# Designing a minibinder for a gamma-butyrobetaine hydroxylase-like domain

The target is a bacterial gamma-butyrobetaine hydroxylase-like N-terminal domain-containing protein.

Target sequence: MRPLRIELHKQDYLEIEWDDGKIHKYPLKFLRDESPDAGNKGETILWKHYAPPPKGPEKPGMYEIESITPVGNYAIQIKWKDGYDYGIYSWEALRKFGEYLELKDNLHQDFDNH

Starting binder: QNNKDVLRIVILMAMVGDAFLYLIIYIDDNGNILYVEKKPDKPLSPKEKKKLEKELEKKLKKFLKELKKEKKKKQ

Modelled complex:
Amino acid sequence: MRPLRIELHKQDYLEIEWDDGKIHKYPLKFLRDESPDAGNKGETILWKHYAPPPKGPEKPGMYEIESITPVGNYAIQIKWKDGYDYGIYSWEALRKFGEYLELKDNLHQDFDNH
Amino acid sequence: QNNKDVLRIVILMAMVGDAFLYLIIYIDDNGNILYVEKKPDKPLSPKEKKKLEKELEKKLKKFLKELKKEKKKKQ
């Protein structure tokens, strides 16, 4: 399973058209949360007082993509505008994520239409 | 919203055998193409390059057609 097109839409979501005709959409927050994590979860260090992560101001660019770089013939690397660049996403992982998100969205869509 | 901070990045890809060629298109918030990069996954033979570039050109034409539709709908 290989992508034909990968598109970042207005810093809102990533879209992938696959070679079997499927199209998947990935919220950027989802992609950031599924990346390898050293500091993007907003955890509080116990001996250092922080308020819980506010829902307001985030780290600037934390959920915005600066660049997408192909890695060999099997993945993309995503660099985020806050400087985080550990995210390497294989086609296999992106396909599994896309199928999960598609199923989740279809369930919620049925509730909204009735 | 026509916010200049909004950027679209489109990656089109073609494959022949094990060789990939990526076309990376950067688009501003008005739908204008700012620049384009071509990135092979490895050095390409002339035959592979020709085939991959032909496939990418087809995909680029399809994408540009859709981009024009989006600009007309926005107006």

Every structure and binding outcome here comes from prediction, with nothing measured experimentally.

## The binder's first two strands

Problem: How does the starting template respond to Val10→Ile + Ile11→Asp + Met15→Phe + Lys62→His?

Solution: Affinity is expected to fall sharply, and no reliable pose emerges. Binder Ile11 bonds backbone to backbone with target Ile6 and rests against target Ile68. A charge in that greasy setting may be costly, though the other replacements could contribute.

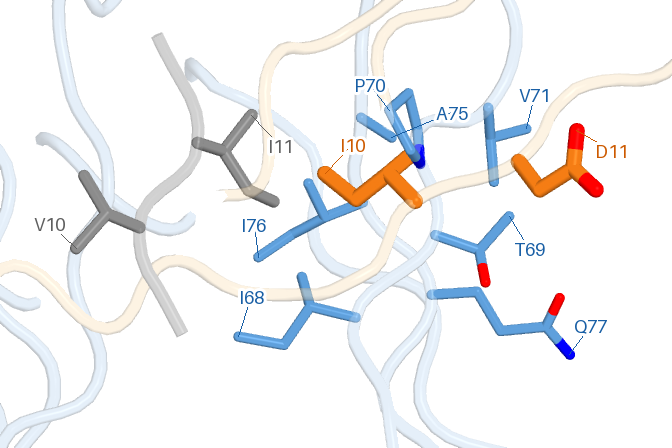
Ile11→Asp + Val10→Ile overlaid on the template's pose near target Ile68, Pro70 and Ile76, with old side chains gray, new ones orange and target residues blue. Each close-up shows one of several predicted models, with close polar atoms joined by dashes; the text goes by what most predictions agree on, which may be fewer bonds.

Problem: What about Arg8→Val + Val10→Pro + Phe20→Tyr + Tyr22→Phe?

Solution: This design is computed to be strongly unfavorable, with its placement uncertain. Valine cannot form Arg8's salt bridge to target Glu7, and phenylalanine lacks the hydroxyl for Tyr22's bond to the target's Gly72 backbone. Proline may also distort the first strand.

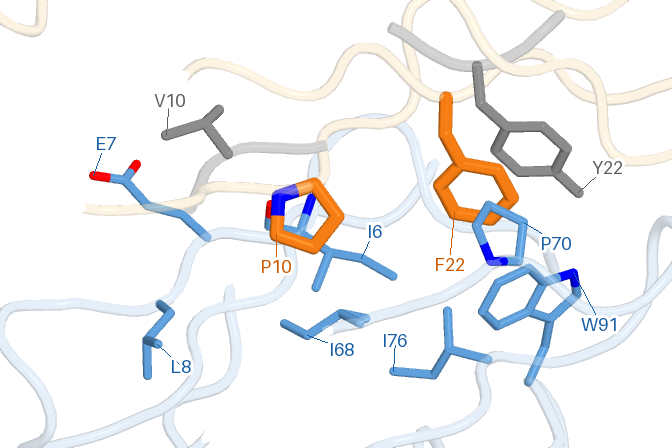
Tyr22→Phe + Val10→Pro overlaid on the template's pose, with target Ile6, Glu7 and Pro70.

Problem: What follows from Val6→Tyr + Leu12→Ile + Met13→His + Tyr22→Ile?

Solution: A large affinity loss is expected, without a dependable pose. In the template, Met13 meets target Pro3 and Tyr22 covers target Pro70. A polar histidine and a smaller isoleucine may fit those nonpolar surfaces less well.

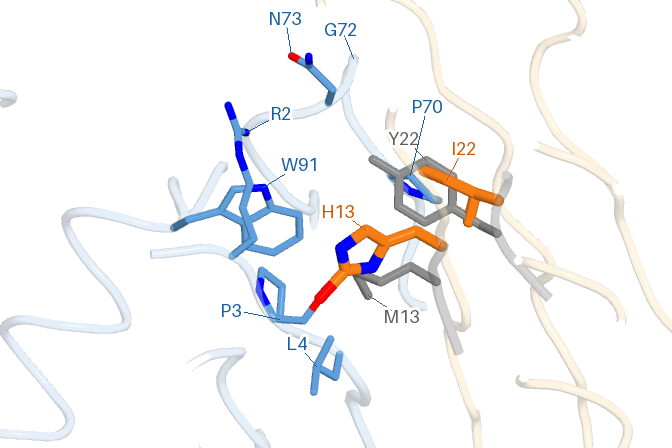
Met13→His + Tyr22→Ile near target Pro3, Pro70 and Gly72.

Problem: How does Arg8→Gln + Phe20→Asn fare?

Solution: It is expected to reduce affinity. Gln8 trades the salt bridge with target Glu7 for a hydrogen bond. Asn20 bonds to target Arg2 but gives up the ring's contact with target Asn73, and binder Val10 loses target Arg5. The new polar bonds apparently do not compensate.

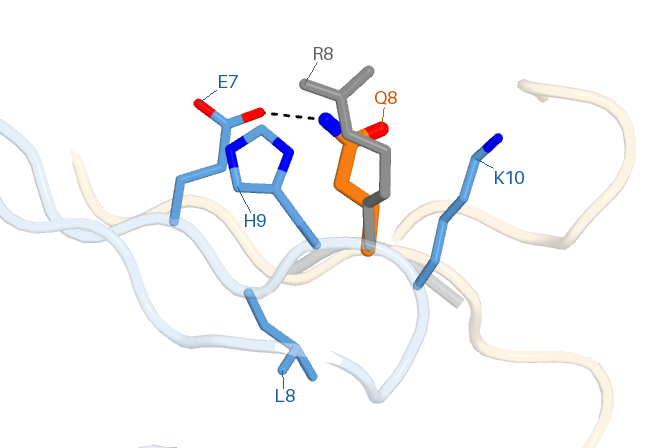
Arg8→Gln with target Glu7, His9 and Lys10.

Problem: What does Leu7→Ile + Arg8→Phe + Leu12→Gly + Asp18→Val do?

Solution: The combination is computed to be very unfavorable, and the binder cannot be placed reliably. Leu7 and Asp18 only graze the target, whereas Arg8 pairs with target Glu7 and Leu12 leans on target Arg5. Glycine removes that side chain and may loosen the strand.

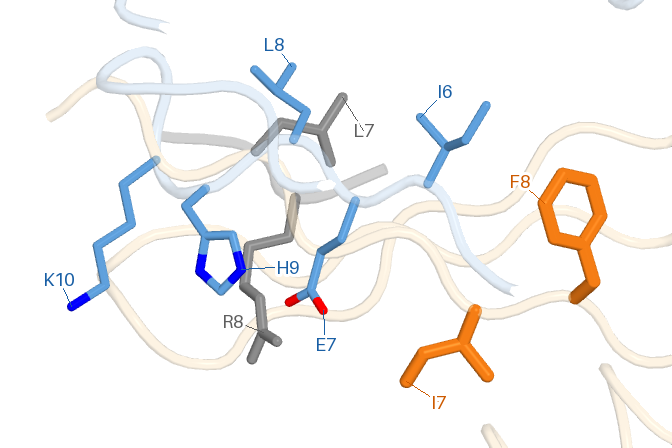
Arg8→Phe + Leu7→Ile overlaid on the template's pose beside target Glu7, Leu8 and Lys10.

## Around the target's Gly72–Asn73 loop

Problem: What is the effect of Phe20→Tyr + Pro43→Asn?

Solution: The pair is expected to enhance affinity and becomes the template. Tyr20 keeps the contact with target Asn73 and extends to target Gly72, while position 43 makes no lasting contact either way. A polar-tipped ring plausibly suits this loop, but neither replacement is tested alone.

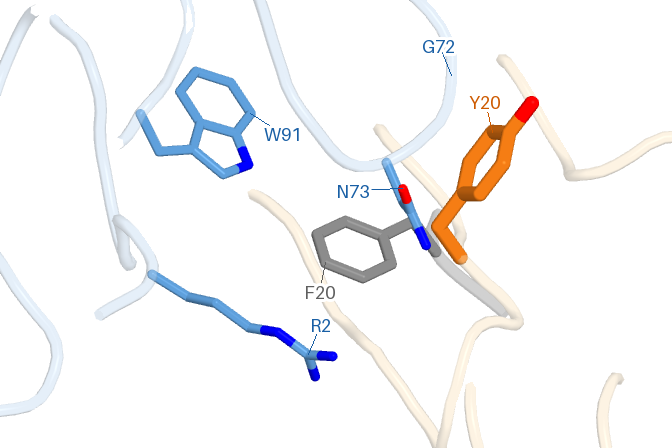
Phe20→Tyr with target Arg2, Gly72 and Asn73.

Problem: How does Leu7→Met + Tyr20→Val + Ile24→Val + Lys39→Ala compare?

Solution: It is computed to be unfavorable. Met7 preserves the contacts with target Lys10, and Val24 still meets target Pro70. However, Val20 no longer reaches target Gly72, and Ala39 loses a faint touch on Pro70. Shorter side chains may leave this patch less well covered.

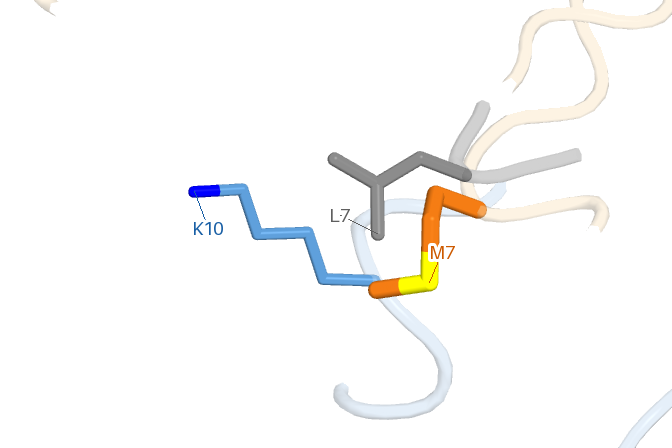
Leu7→Met beside target Lys10.

Problem: What happens with Leu7→Asn + Met13→Ile + Gly17→Arg + Tyr22→Leu?

Solution: Expected affinity drops steeply. Asn7 and Ile13 retain their predecessors' contacts, but Arg17 loses Gly17's backbone bond to target Arg2, and Leu22 cannot bond to target Gly72. Binder Met15 and Ile24 also slip from target Asn73 and Pro70, respectively, suggesting that this end of the interface loosens.

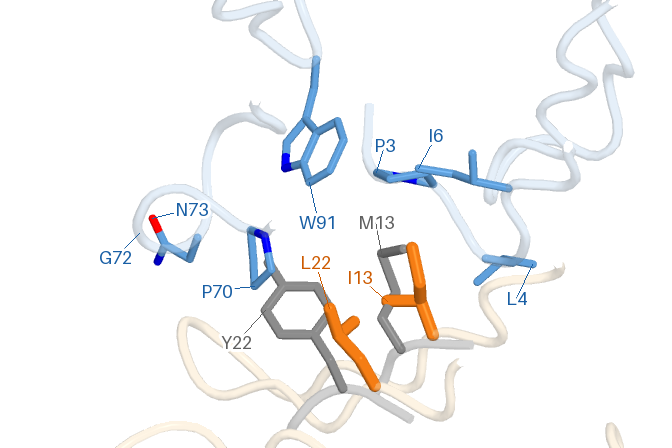
Met13→Ile + Tyr22→Leu among target Pro3, Pro70, Gly72 and Trp91.

Problem: Where does Leu7→Phe + Ile11→Val + Asp18→Gly + Tyr20→Leu lead?

Solution: The design is computed to be strongly unfavorable. Phe7 and Val11 keep the old contacts. Gly18 loses the backbone bond to target Asn73, Leu20 misses target Gly72, and binder Met15 leaves Asn73. A poorer hold on the target loop is a plausible cause.

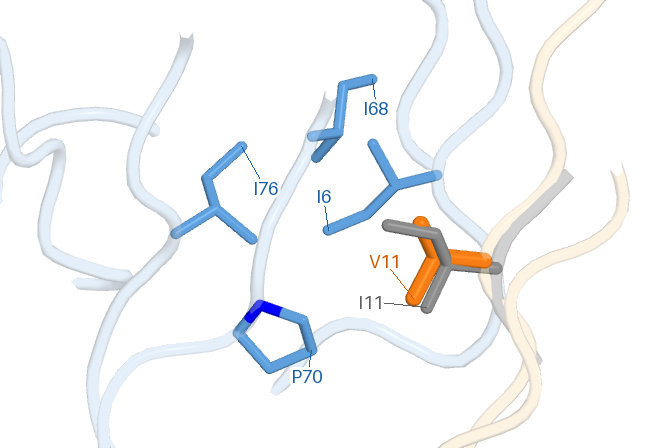
Ile11→Val with target Ile6, Ile68 and Ile76.

## Along the paired strands

Problem: What does Ile9→Trp + Met15→Asp bring?

Solution: It is expected to reduce affinity greatly. Trp9 extends beyond target Leu8 to Ser67 and Ile68, and Asp15 forms a salt bridge with target Arg2. Yet positions 15 and 18 lose target Asn73, and Ile11 loses target Ile68. The bulky ring, the new charge or both may displace existing contacts.

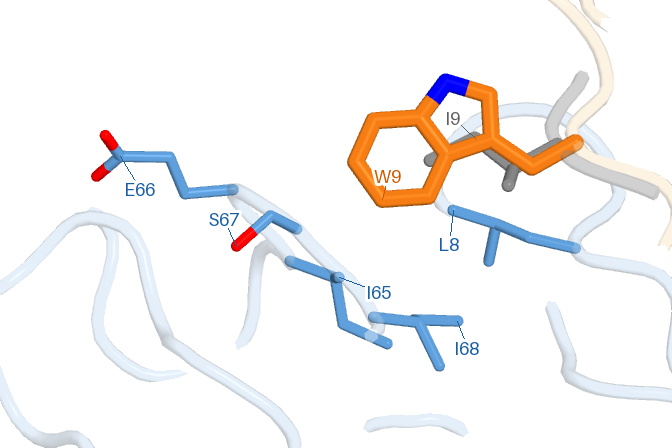
Ile9→Trp with target Leu8, Ser67 and Ile68.

Problem: What does Met13→Tyr do alone?

Solution: This replacement is computed to be unfavorable. Met13 lies against target Pro3, Leu4 and Ile6. Tyr13 exchanges the Leu4 packing for a backbone bond and reaches target Pro70 and Trp91. These contacts do not explain the loss, though a flexible, nonpolar chain may simply fit better.

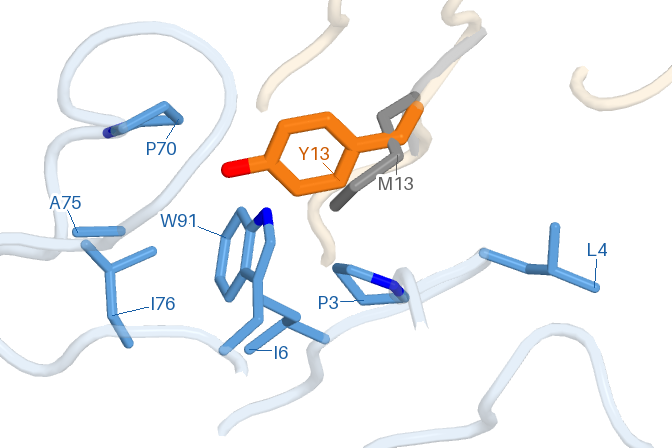
Met13→Tyr among target Pro3, Ile6, Pro70 and Trp91.

Problem: And Leu12→Phe alone?

Solution: It is expected to enhance affinity, and the template adopts it. Like leucine, Phe12 rests against target Arg5, where a flat ring may offer better stacking or a cation–π attraction. Nearby, binder Met13 gains target Asn73 and Trp91, and binder Tyr22 also reaches Trp91.

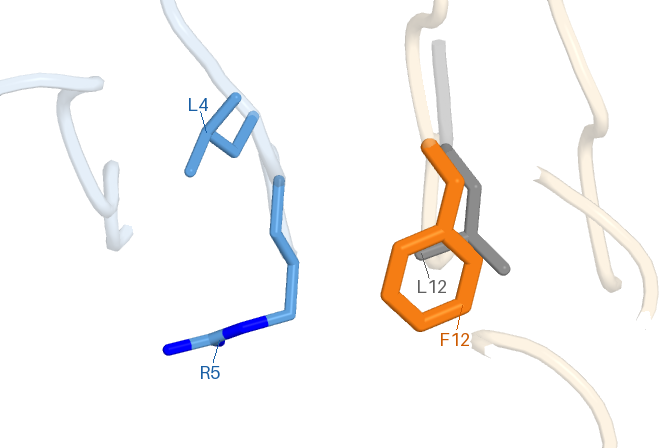
Leu12→Phe beside target Leu4 and Arg5.

Problem: How does the template take Arg8→Tyr + Val10→Glu + Ile11→Asn + Phe12→Asp?

Solution: The result is computed to be highly unfavorable, with no trustworthy pose. The salt bridge to target Glu7 becomes impossible, and Glu10 could repel that same residue. Polar groups also replace the nonpolar side chains that met target Arg5, Ile6 and Ile68.

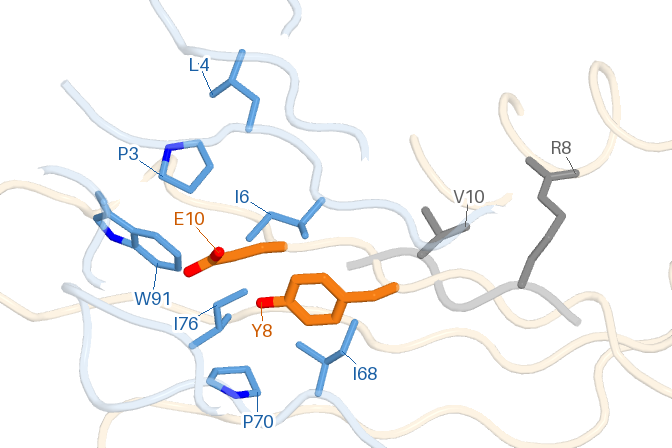
Arg8→Tyr + Val10→Glu overlaid on the template's pose, with target Leu4, Ile6 and Ile68.

Problem: What comes of Leu7→Trp + Met13→Phe + Asp18→Tyr + Tyr20→Trp?

Solution: A major affinity loss is expected, and the binding arrangement is uncertain. Met13, Asp18 and Tyr20 all contact target Asn73 in the template, so enlarging them together may crowd that loop. Trp7 also adds bulk at the position that meets target Lys10.

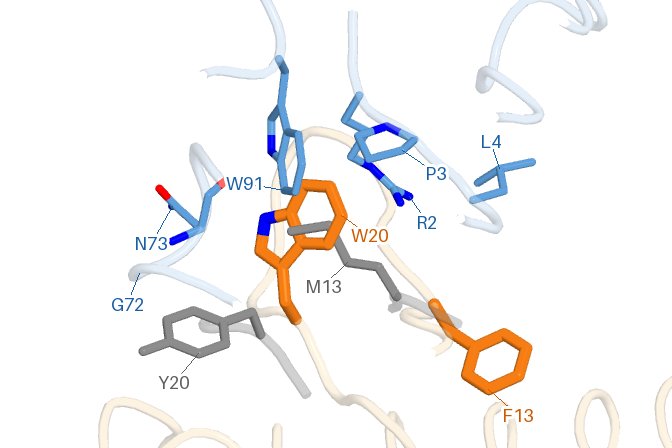
Met13→Phe + Tyr20→Trp overlaid on the template's pose near target Pro3, Asn73 and Trp91.

Problem: How does Leu7→Asp + Ile11→Leu + Gly31→Phe + Lys49→Glu perform?

Solution: It is computed to be favorable, and the template takes all four. Asp7 keeps target Lys10 and adds a backbone bond to target Gln11, while binder Val6's backbone bonds to target Gln11 and Lys81. Leu11 holds target Ile6 but loses Ile68, and Arg8 leaves target Glu7 for the similarly charged Lys10. Positions 31 and 49 make no persistent contact. Extended strand pairing may outweigh the losses, but no single replacement can be credited.

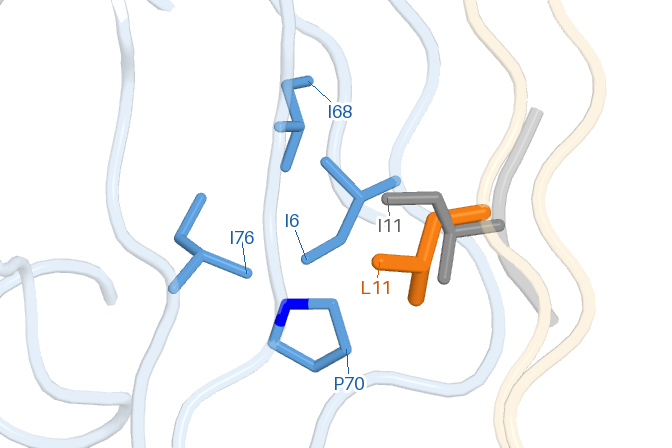
Ile11→Leu with target Ile6, Ile68 and Pro70.

Problem: What does Phe12→Met change?

Solution: It is expected to reduce affinity. Where the ring lay against target Arg5, Met12 only brushes Leu4 and Arg5. Binder Arg8 regains its salt bridge and Phe63 meets target Arg5, but Val6 and Asp7 lose their recently added backbone bonds. The ring may help seat the whole strand.

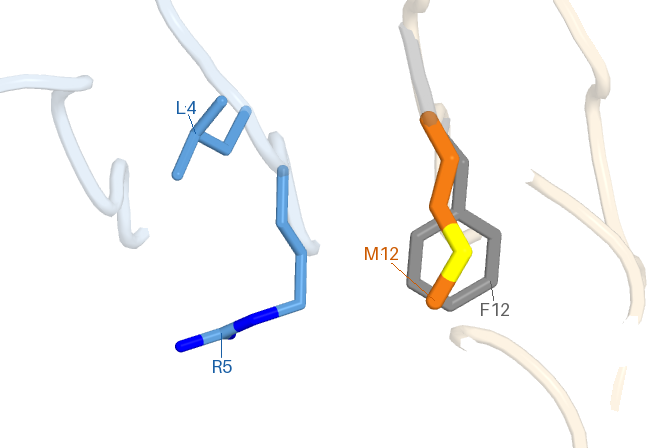
Phe12→Met beside target Leu4 and Arg5.

## The whole interface

The best design carries Leu7→Asp + Ile11→Leu + Leu12→Phe + Phe20→Tyr + Gly31→Phe + Pro43→Asn + Lys49→Glu. It is computed to be far more favorable than the start, with a confidently predicted interface.

Final binder: QNNKDVDRIVLFMAMVGDAYLYLIIYIDDNFNILYVEKKPDKNLSPKEEKKLEKELEKKLKKFLKELKKEKKKKQ

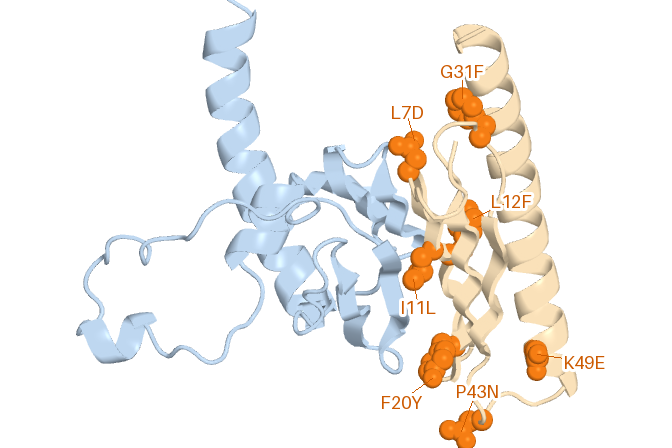
The final complex, with the target pale blue, the binder pale orange and side chains that differ from the start as orange spheres.

The predictions favor a binder strand whose positions 7, 9, 11 and 13 pair backbone to backbone with the target from Gln11 to Leu4. Along it, they favor moderately sized nonpolar side chains at 9 to 11, and aspartate is accommodated at 7. Single replacements give the clearest evidence: phenylalanine beats leucine and methionine at 12, against target Arg5, and methionine beats tyrosine at 13.

Around target Pro70, Gly72 and Asn73, the favored design has Met15, a backbone bond from Asp18, tyrosines at 20 and 22, and Ile24. Support for these comes only from combined replacements.

The same caveat applies to what the predictions discourage: proline or glycine within the paired strand, polar side chains at 11, smaller ones at 20 and 22, and several bulky rings near target Asn73. Salt bridges appear less decisive, since the best design does without the one to target Glu7.